Mutating a minibinder against a DUF4275 family protein

The target was a DUF4275 family protein from Gammaproteobacteria, or possibly one domain of it. Its binding site spanned helices, loops and strand residues, mixing hydrophobic patches with polar side chains and many lysines.

Target sequence: MQNDYEIGPGTILKVFSVEETAEIEKSWMNIFCKNKQGFNTKAYKWQIFSGGGYPSVDGDAAREEYKMQSAEKFVMLPNDGGNAVLTDCLPQACCLSDYYVFPLNMAWVMAFTHEEGWLGPYFAKHKNYNALNKDNLMQVKKAQQKAEAKKKGWI

Starting binder, a helical design of 65 residues: QDEDDDEEAEDILASARAMMIVIRSDGGSSEDDREQLARMRERLREISDDEELIDAFDRRLRAVQ

Here is the predicted structure of the unmutated complex.
Amino acid sequence: MQNDYEIGPGTILKVFSVEETAEIEKSWMNIFCKNKQGFNTKAYKWQIFSGGGYPSVDGDAAREEYKMQSAEKFVMLPNDGGNAVLTDCLPQACCLSDYYVFPLNMAWVMAFTHEEGWLGPYFAKHKNYNALNKDNLMQVKKAQQKAEAKKKGWI
Amino acid sequence: QDEDDDEEAEDILASARAMMIVIRSDGGSSEDDREQLARMRERLREISDDEELIDAFDRRLRAVQ
């Protein structure tokens, strides 16, 4: 699958349609951008975090939280109207200036900004983070157990 | 208390909608996906008396089976 965003590591599993991307964005906005009054979230969704409209950590603290996250699959949602993609590894690189990474159940979001050094990145948690992240970790563990069973059965 | 439950219910529904979009586009759900959605529905039932919200969840869930 072609990787126009230069997102990596990992493999792009799916490029969402325009309609699917819009629905994913709406779900994201309903969770993280409920209190958007007075913030320019139309230009940059991450302004909900920089403006204090949703709890987050920023900068190196956000990067540390992000590095610790584990899930089978991740959505990358561009800020500027491109199609979202599904990937199988936590993104470490992307050529876009502003984008959002989160697992399918939206347990957390990492917001990458073009303003690094001044504003962001931002890491934020769903109100149900503990339950949703437990599901993400369970799915990773099950996938690892399947891979080990195949390896052992093959040898 | 009730306001927190209403927000949690909305957040659960939003997360489930996103998951169902991926399931629909892949032509079906995995057992793990169905189990997670079932846990979300259970939590939604625990915190919400809104039968229209539960019915909406169930209609979307049936569409991705």

Initially, the binder's first helix ran from target K127 and N128, past L104, N105 and M106, to K14 and F16. Its second helix met target N105, D135 and K142. All structures and binding changes described here were computed, not measured. Each mutant was built on the best design so far, called the incumbent, and replaced it only if predicted to bind better.

The first mutant, with A to L at position 18 and I to E at position 21, underperformed the incumbent in predicted binding. Binder A18 had rested against target M106, and I21 against target E20, E23 and I24. The mutant could not be placed reliably, so its contacts were unknown. Leucine may have crowded the interface, or the target's glutamates may have repelled the new one.

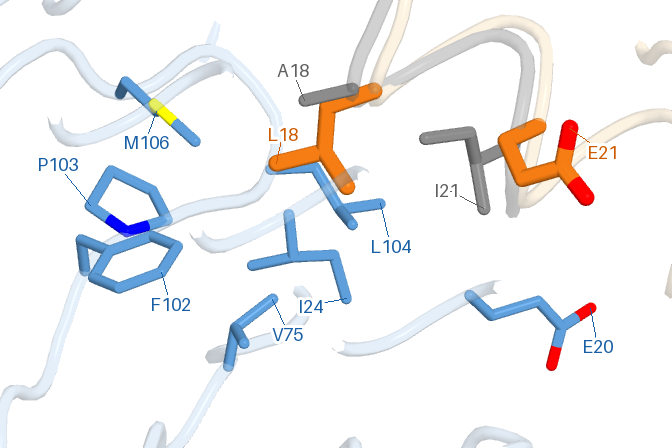
A to L at position 18 and I to E at position 21, with old side chains gray, new ones orange, and target residues including E20, I24 and M106 blue. The close-ups each come from a single predicted structure, whose polar contacts are dashed; the description keeps to bonds found in a majority of the models.

Predicted binding after A to I at position 14 and S to A at position 25 was weaker. Binder A14 had lain against target S27 and I31, its backbone hydrogen-bonded to S27, while S25 had touched target K14. No dependable arrangement emerged. Branched isoleucine might have been too bulky, although losing the serine hydroxyl could also have mattered.

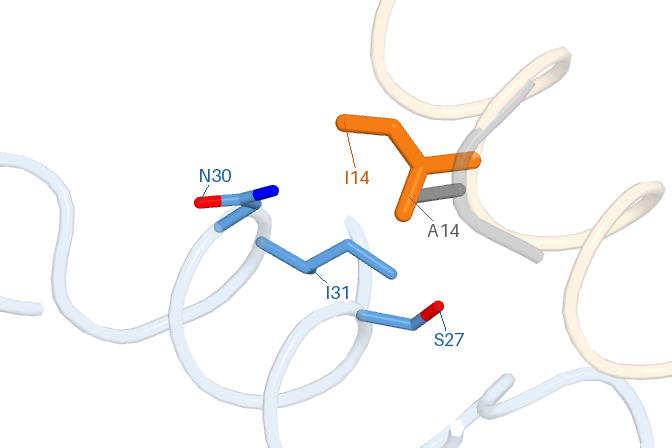
A to I at position 14, with target S27, N30 and I31.

When the binder was modified by E to W at position 35, its computed affinity held about steady. The glutamate's salt bridge to target K142 gave way to tryptophan packing against target D135 and M138. The exchange of charge pairing for buried surface was apparently even, and the starting design remained the incumbent.

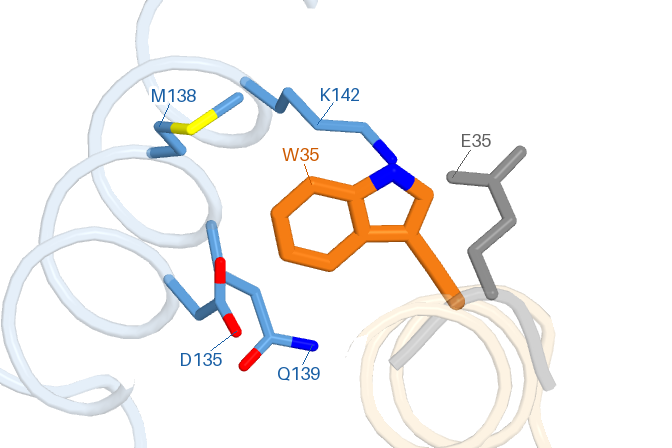
E to W at position 35, with target D135, M138 and K142.

The mutant combining I to S at position 21 with D to E at position 33 fell short of the incumbent in modelled binding. Binder D33 had only grazed target Q139, whereas I21 had lain along the target helix bearing I24. Losing the isoleucine's nonpolar bulk seemed the likelier cause, but the mutations were not separated and the new complex was uncertain.

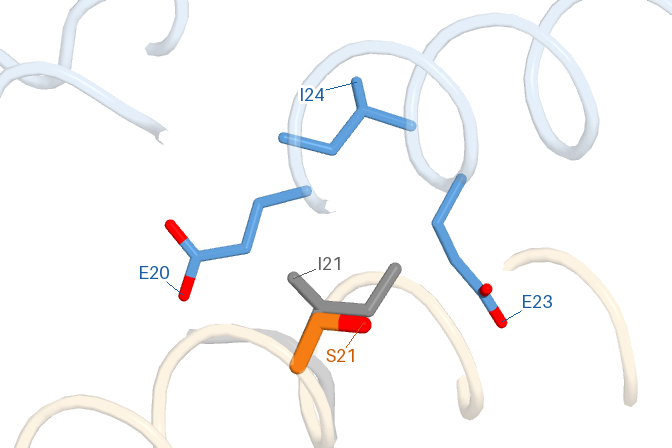
I to S at position 21, with target E20, E23 and I24.

Binding after S to W at position 15 and V to Y at position 22 was predicted to be far weaker. Binder S15 had hydrogen-bonded to target H126 and the backbone of target N105, and V22 had nestled against target F16 and L104. The model found no trustworthy placement, perhaps because one or both aromatic rings did not fit.

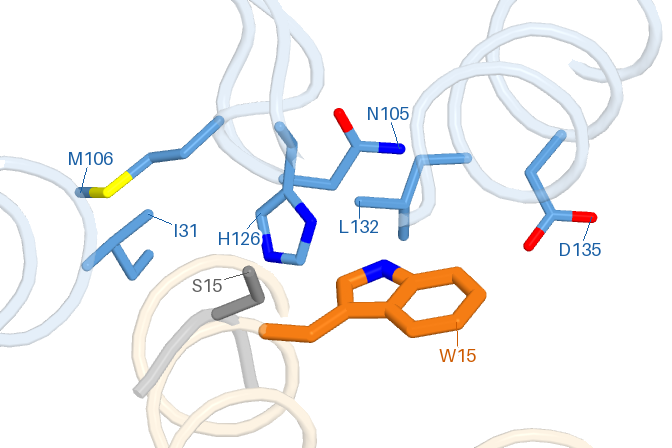
S to W at position 15, with target I31, N105, M106 and H126.

With Q to M at position 36, the binder's expected affinity rose. Glutamine had hydrogen-bonded to target N105 and touched D135, whereas methionine lay against N105, D135 and Q139. Binder D33 also gained a hydrogen bond to target Q139. Even polar residues offer surface for packing, and flexible methionine plausibly covered it at a lower cost in shedding water. This mutant became the incumbent.

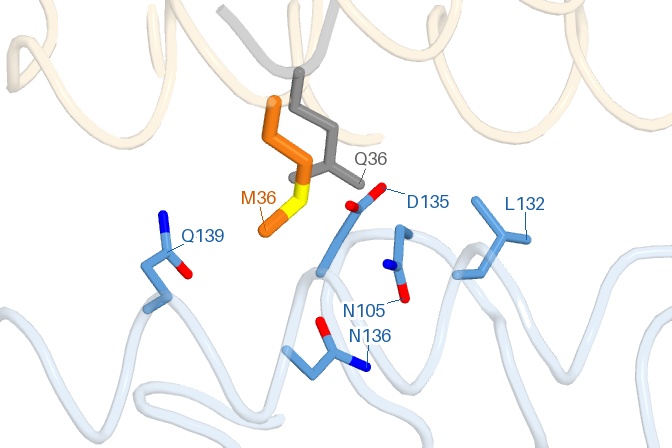
Q to M at position 36, with target N105, D135 and Q139.

The mutant with M to T at position 19 trailed the incumbent in predicted binding. Methionine had leaned on target L104, but threonine only brushed L104 and N105. The shorter, more polar side chain probably left the target leucine poorly covered.

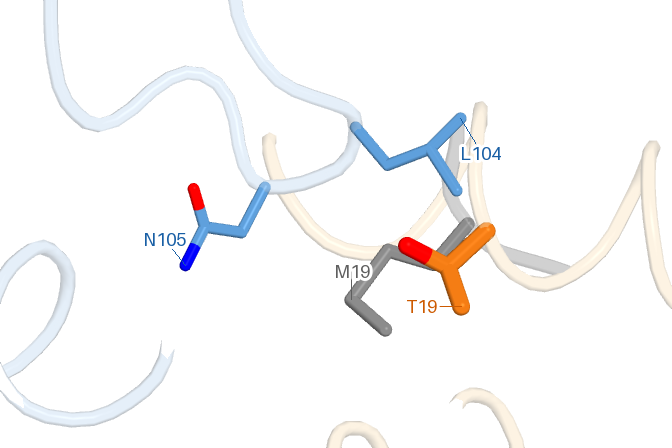
M to T at position 19, with target L104 and N105.

Computed binding after E to R at position 8 was stronger. Glutamate had hydrogen-bonded to target N128. Arginine lay along target K127 and N128 and made a backbone hydrogen bond with N128, while binder I12 gained contact with target L132. A positive charge beside a lysine might look unpromising, but the long side chain's packing seemed to matter more. The mutation was carried forward alongside M36.

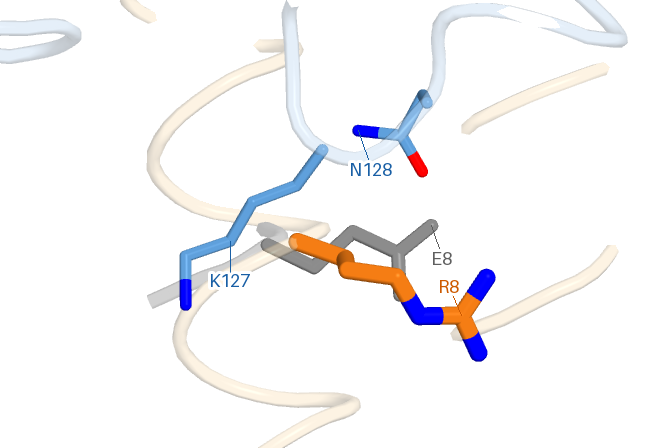
E to R at position 8, with target K127 and N128.

The binder next received A to H at position 18 and R to I at position 43, and its predicted affinity fell. Where alanine had made scant contact, histidine reached target I24, F102, L104 and M106 and hydrogen-bonded to the L104 backbone. However, binder A14 lost its hold on target S27, and position 43 kept target A131 but lost its salt bridge to D135. Either loss might have outweighed the gains, even though binder R39 now paired with D135.

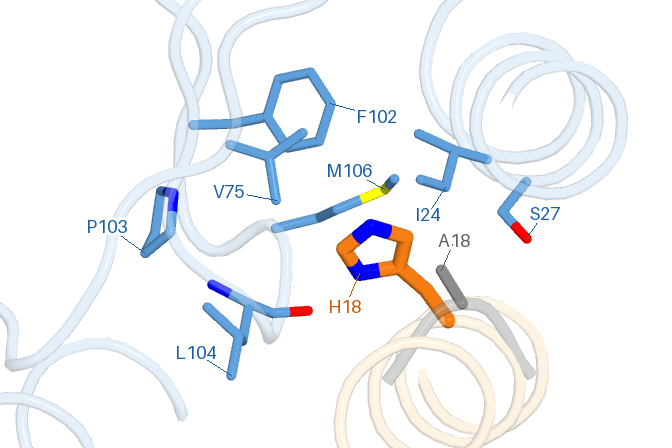
A to H at position 18, with target I24, F102, L104 and M106.

The mutant with D to L at position 26 outperformed the incumbent in modelled binding. Aspartate had made no consistent contact, while leucine settled against target K14 and L86. Binder R17 also gained a salt bridge to target E23. A leucine and a lysine's carbon chain both suit a nonpolar partner, so the mutation likely extended the hydrophobic interface. It was kept.

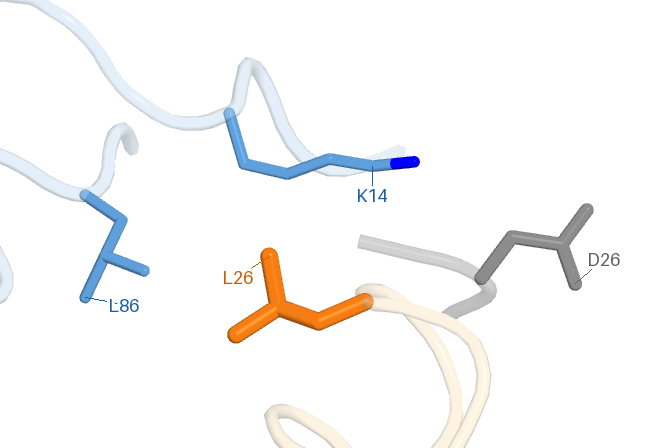
D to L at position 26, with target K14 and L86.

Expected binding after A to T at position 14 and S to M at position 15 was much weaker. Threonine touched target S27 and I31 but lacked alanine's backbone hydrogen bond to S27. Methionine spread across target I31, N105, M106, H126 and L132, without serine's hydrogen bonds. Binder R8 and D11 lost backbone hydrogen bonds too, suggesting that the added bulk had disturbed the seating of the helix.

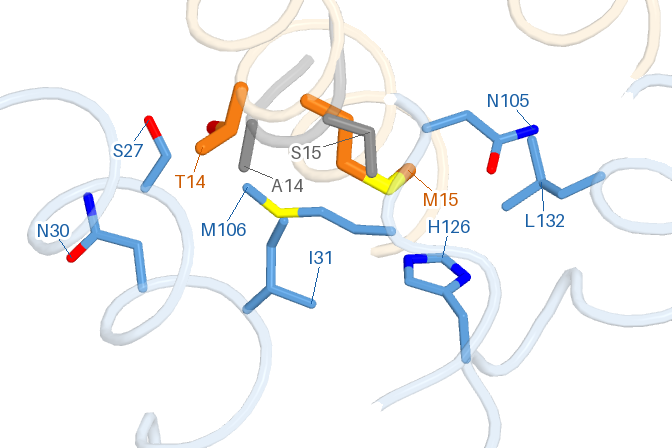
A to T at position 14 and S to M at position 15, with target S27, I31, N105 and H126.

With S to N at position 15 alone, computed affinity dropped sharply. Serine had linked target H126 and the N105 backbone, and the mutant yielded no reliable complex. Since asparagine can also form hydrogen bonds, the position probably depended on serine's small size and geometry, consistent with the tryptophan and methionine mutants.

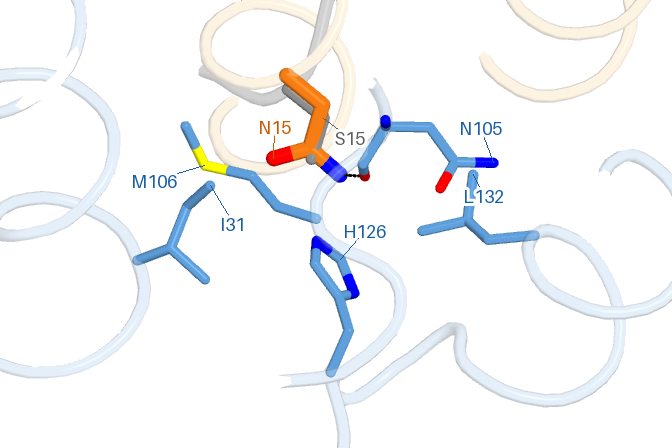
S to N at position 15, with target N105, M106 and H126.

The mutant with R to A at position 62 roughly matched the incumbent in predicted binding and was not adopted. This position lay on the binder's third helix, where neither side chain made lasting contact with the target, so there was presumably little to gain or lose.

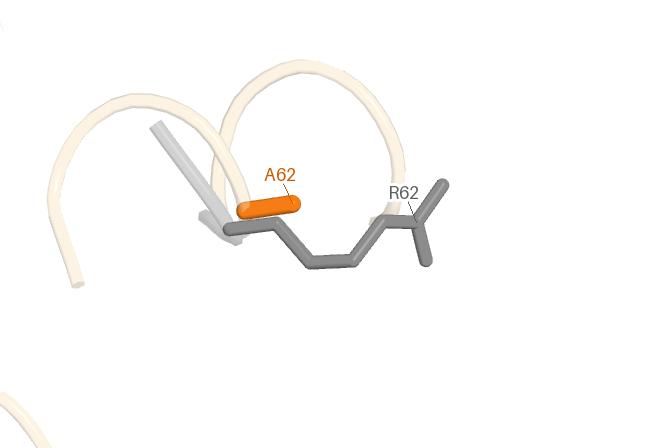
R to A at position 62, with no target residue near enough to be drawn.

Binding after M to F at position 19 and I to L at position 47 was predicted to be stronger. Methionine had contacted target L104, and phenylalanine covered both L104 and N105. Position 47 only skimmed target N128 before and after. The broad aromatic ring was the likelier contributor, in keeping with the threonine result, but neither mutation was tested alone. Both entered the incumbent.

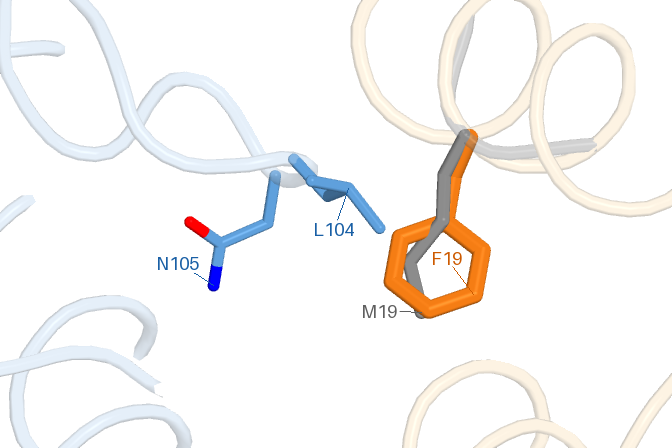
M to F at position 19, with target L104 and N105.

When the binder took R to V at position 39, its modelled affinity declined. In the incumbent, arginine had stretched across target D135 and M138, whereas valine reached only D135. The loss of length probably hurt, as perhaps did removing a positive charge beside the aspartate.

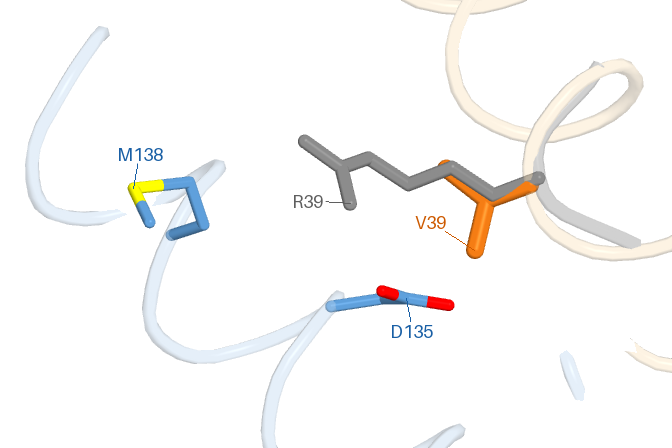
R to V at position 39, with target D135 and M138.

The mutant with E to D at position 7 paralleled the incumbent in computed binding and was set aside. Aspartate kept the salt bridge to target K127 but no longer packed against it, and binder D4 lost its own bridge to that lysine. Retaining the charge at position 7 appeared to be enough.

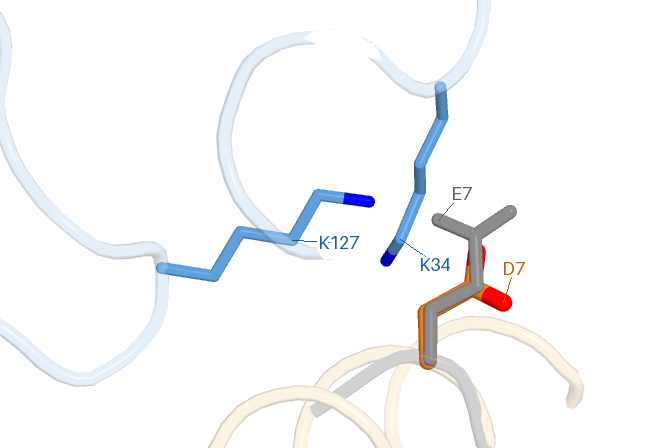
E to D at position 7, with target K34 and K127.

Predicted binding after A to G at position 18 was about the same. Alanine had made only glancing contact with target S27 and M106, and glycine formed a backbone hydrogen bond to S27. The methyl group seemed dispensable, and the incumbent stayed in place.

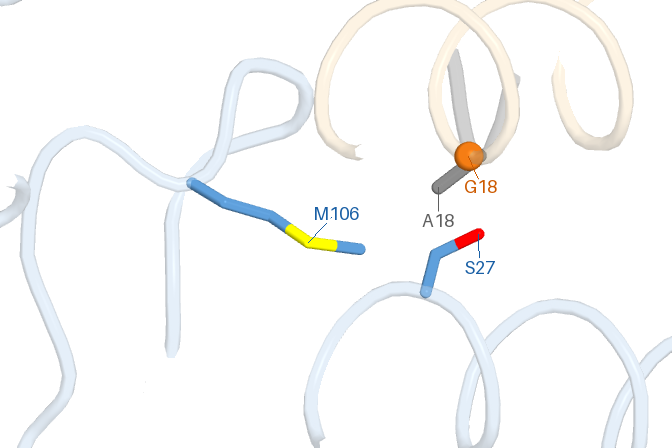
A to G at position 18, with target S27 and M106.

The best design overall carried E to R at position 8, M to F at position 19, D to L at position 26, Q to M at position 36 and I to L at position 47. It was predicted to bind far better than the starting design, with a confidently modelled interface.

Final sequence: QDEDDDERAEDILASARAFMIVIRSLGGSSEDDREMLARMRERLRELSDDEELIDAFDRRLRAVQ

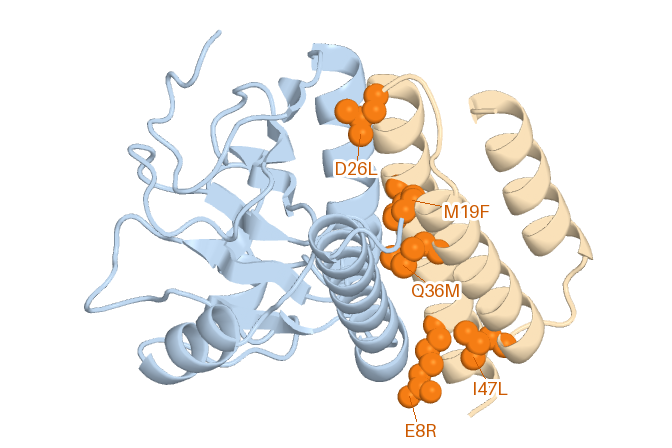
The whole final complex, with the target pale blue, the binder pale orange and side chains that differ from the start as orange spheres.

For this target, the predictions favored a first helix with small residues at its center. Serine at binder position 15, bonded to target H126 and the N105 backbone, was the clearest preference. Alanine at 14 and alanine or glycine at 18 also suited the site, although larger residues there were tried only in pairs of mutations. Further along, the favored side chains were hydrophobic: binder F19 over target L104 and N105, I21 along target E20 and E23, V22 against target F16, L86 and L104, and L26 against target K14 and L86. Near the start of the helix, the best design set R8 against target K127 and N128, with acidic D4, E7 and D11 paired to target lysines.

On the second helix, the predictions favored long side chains around target D135, namely methionine at binder position 36 and arginine at 39 and, less certainly, 43. They argued against enlarging position 15 or shortening positions 19 and 39 and, more tentatively, against adding bulk at 14, 18 or 22 or making position 21 polar. Extra packing was best avoided where it cost the first helix its hydrogen bonds to the target.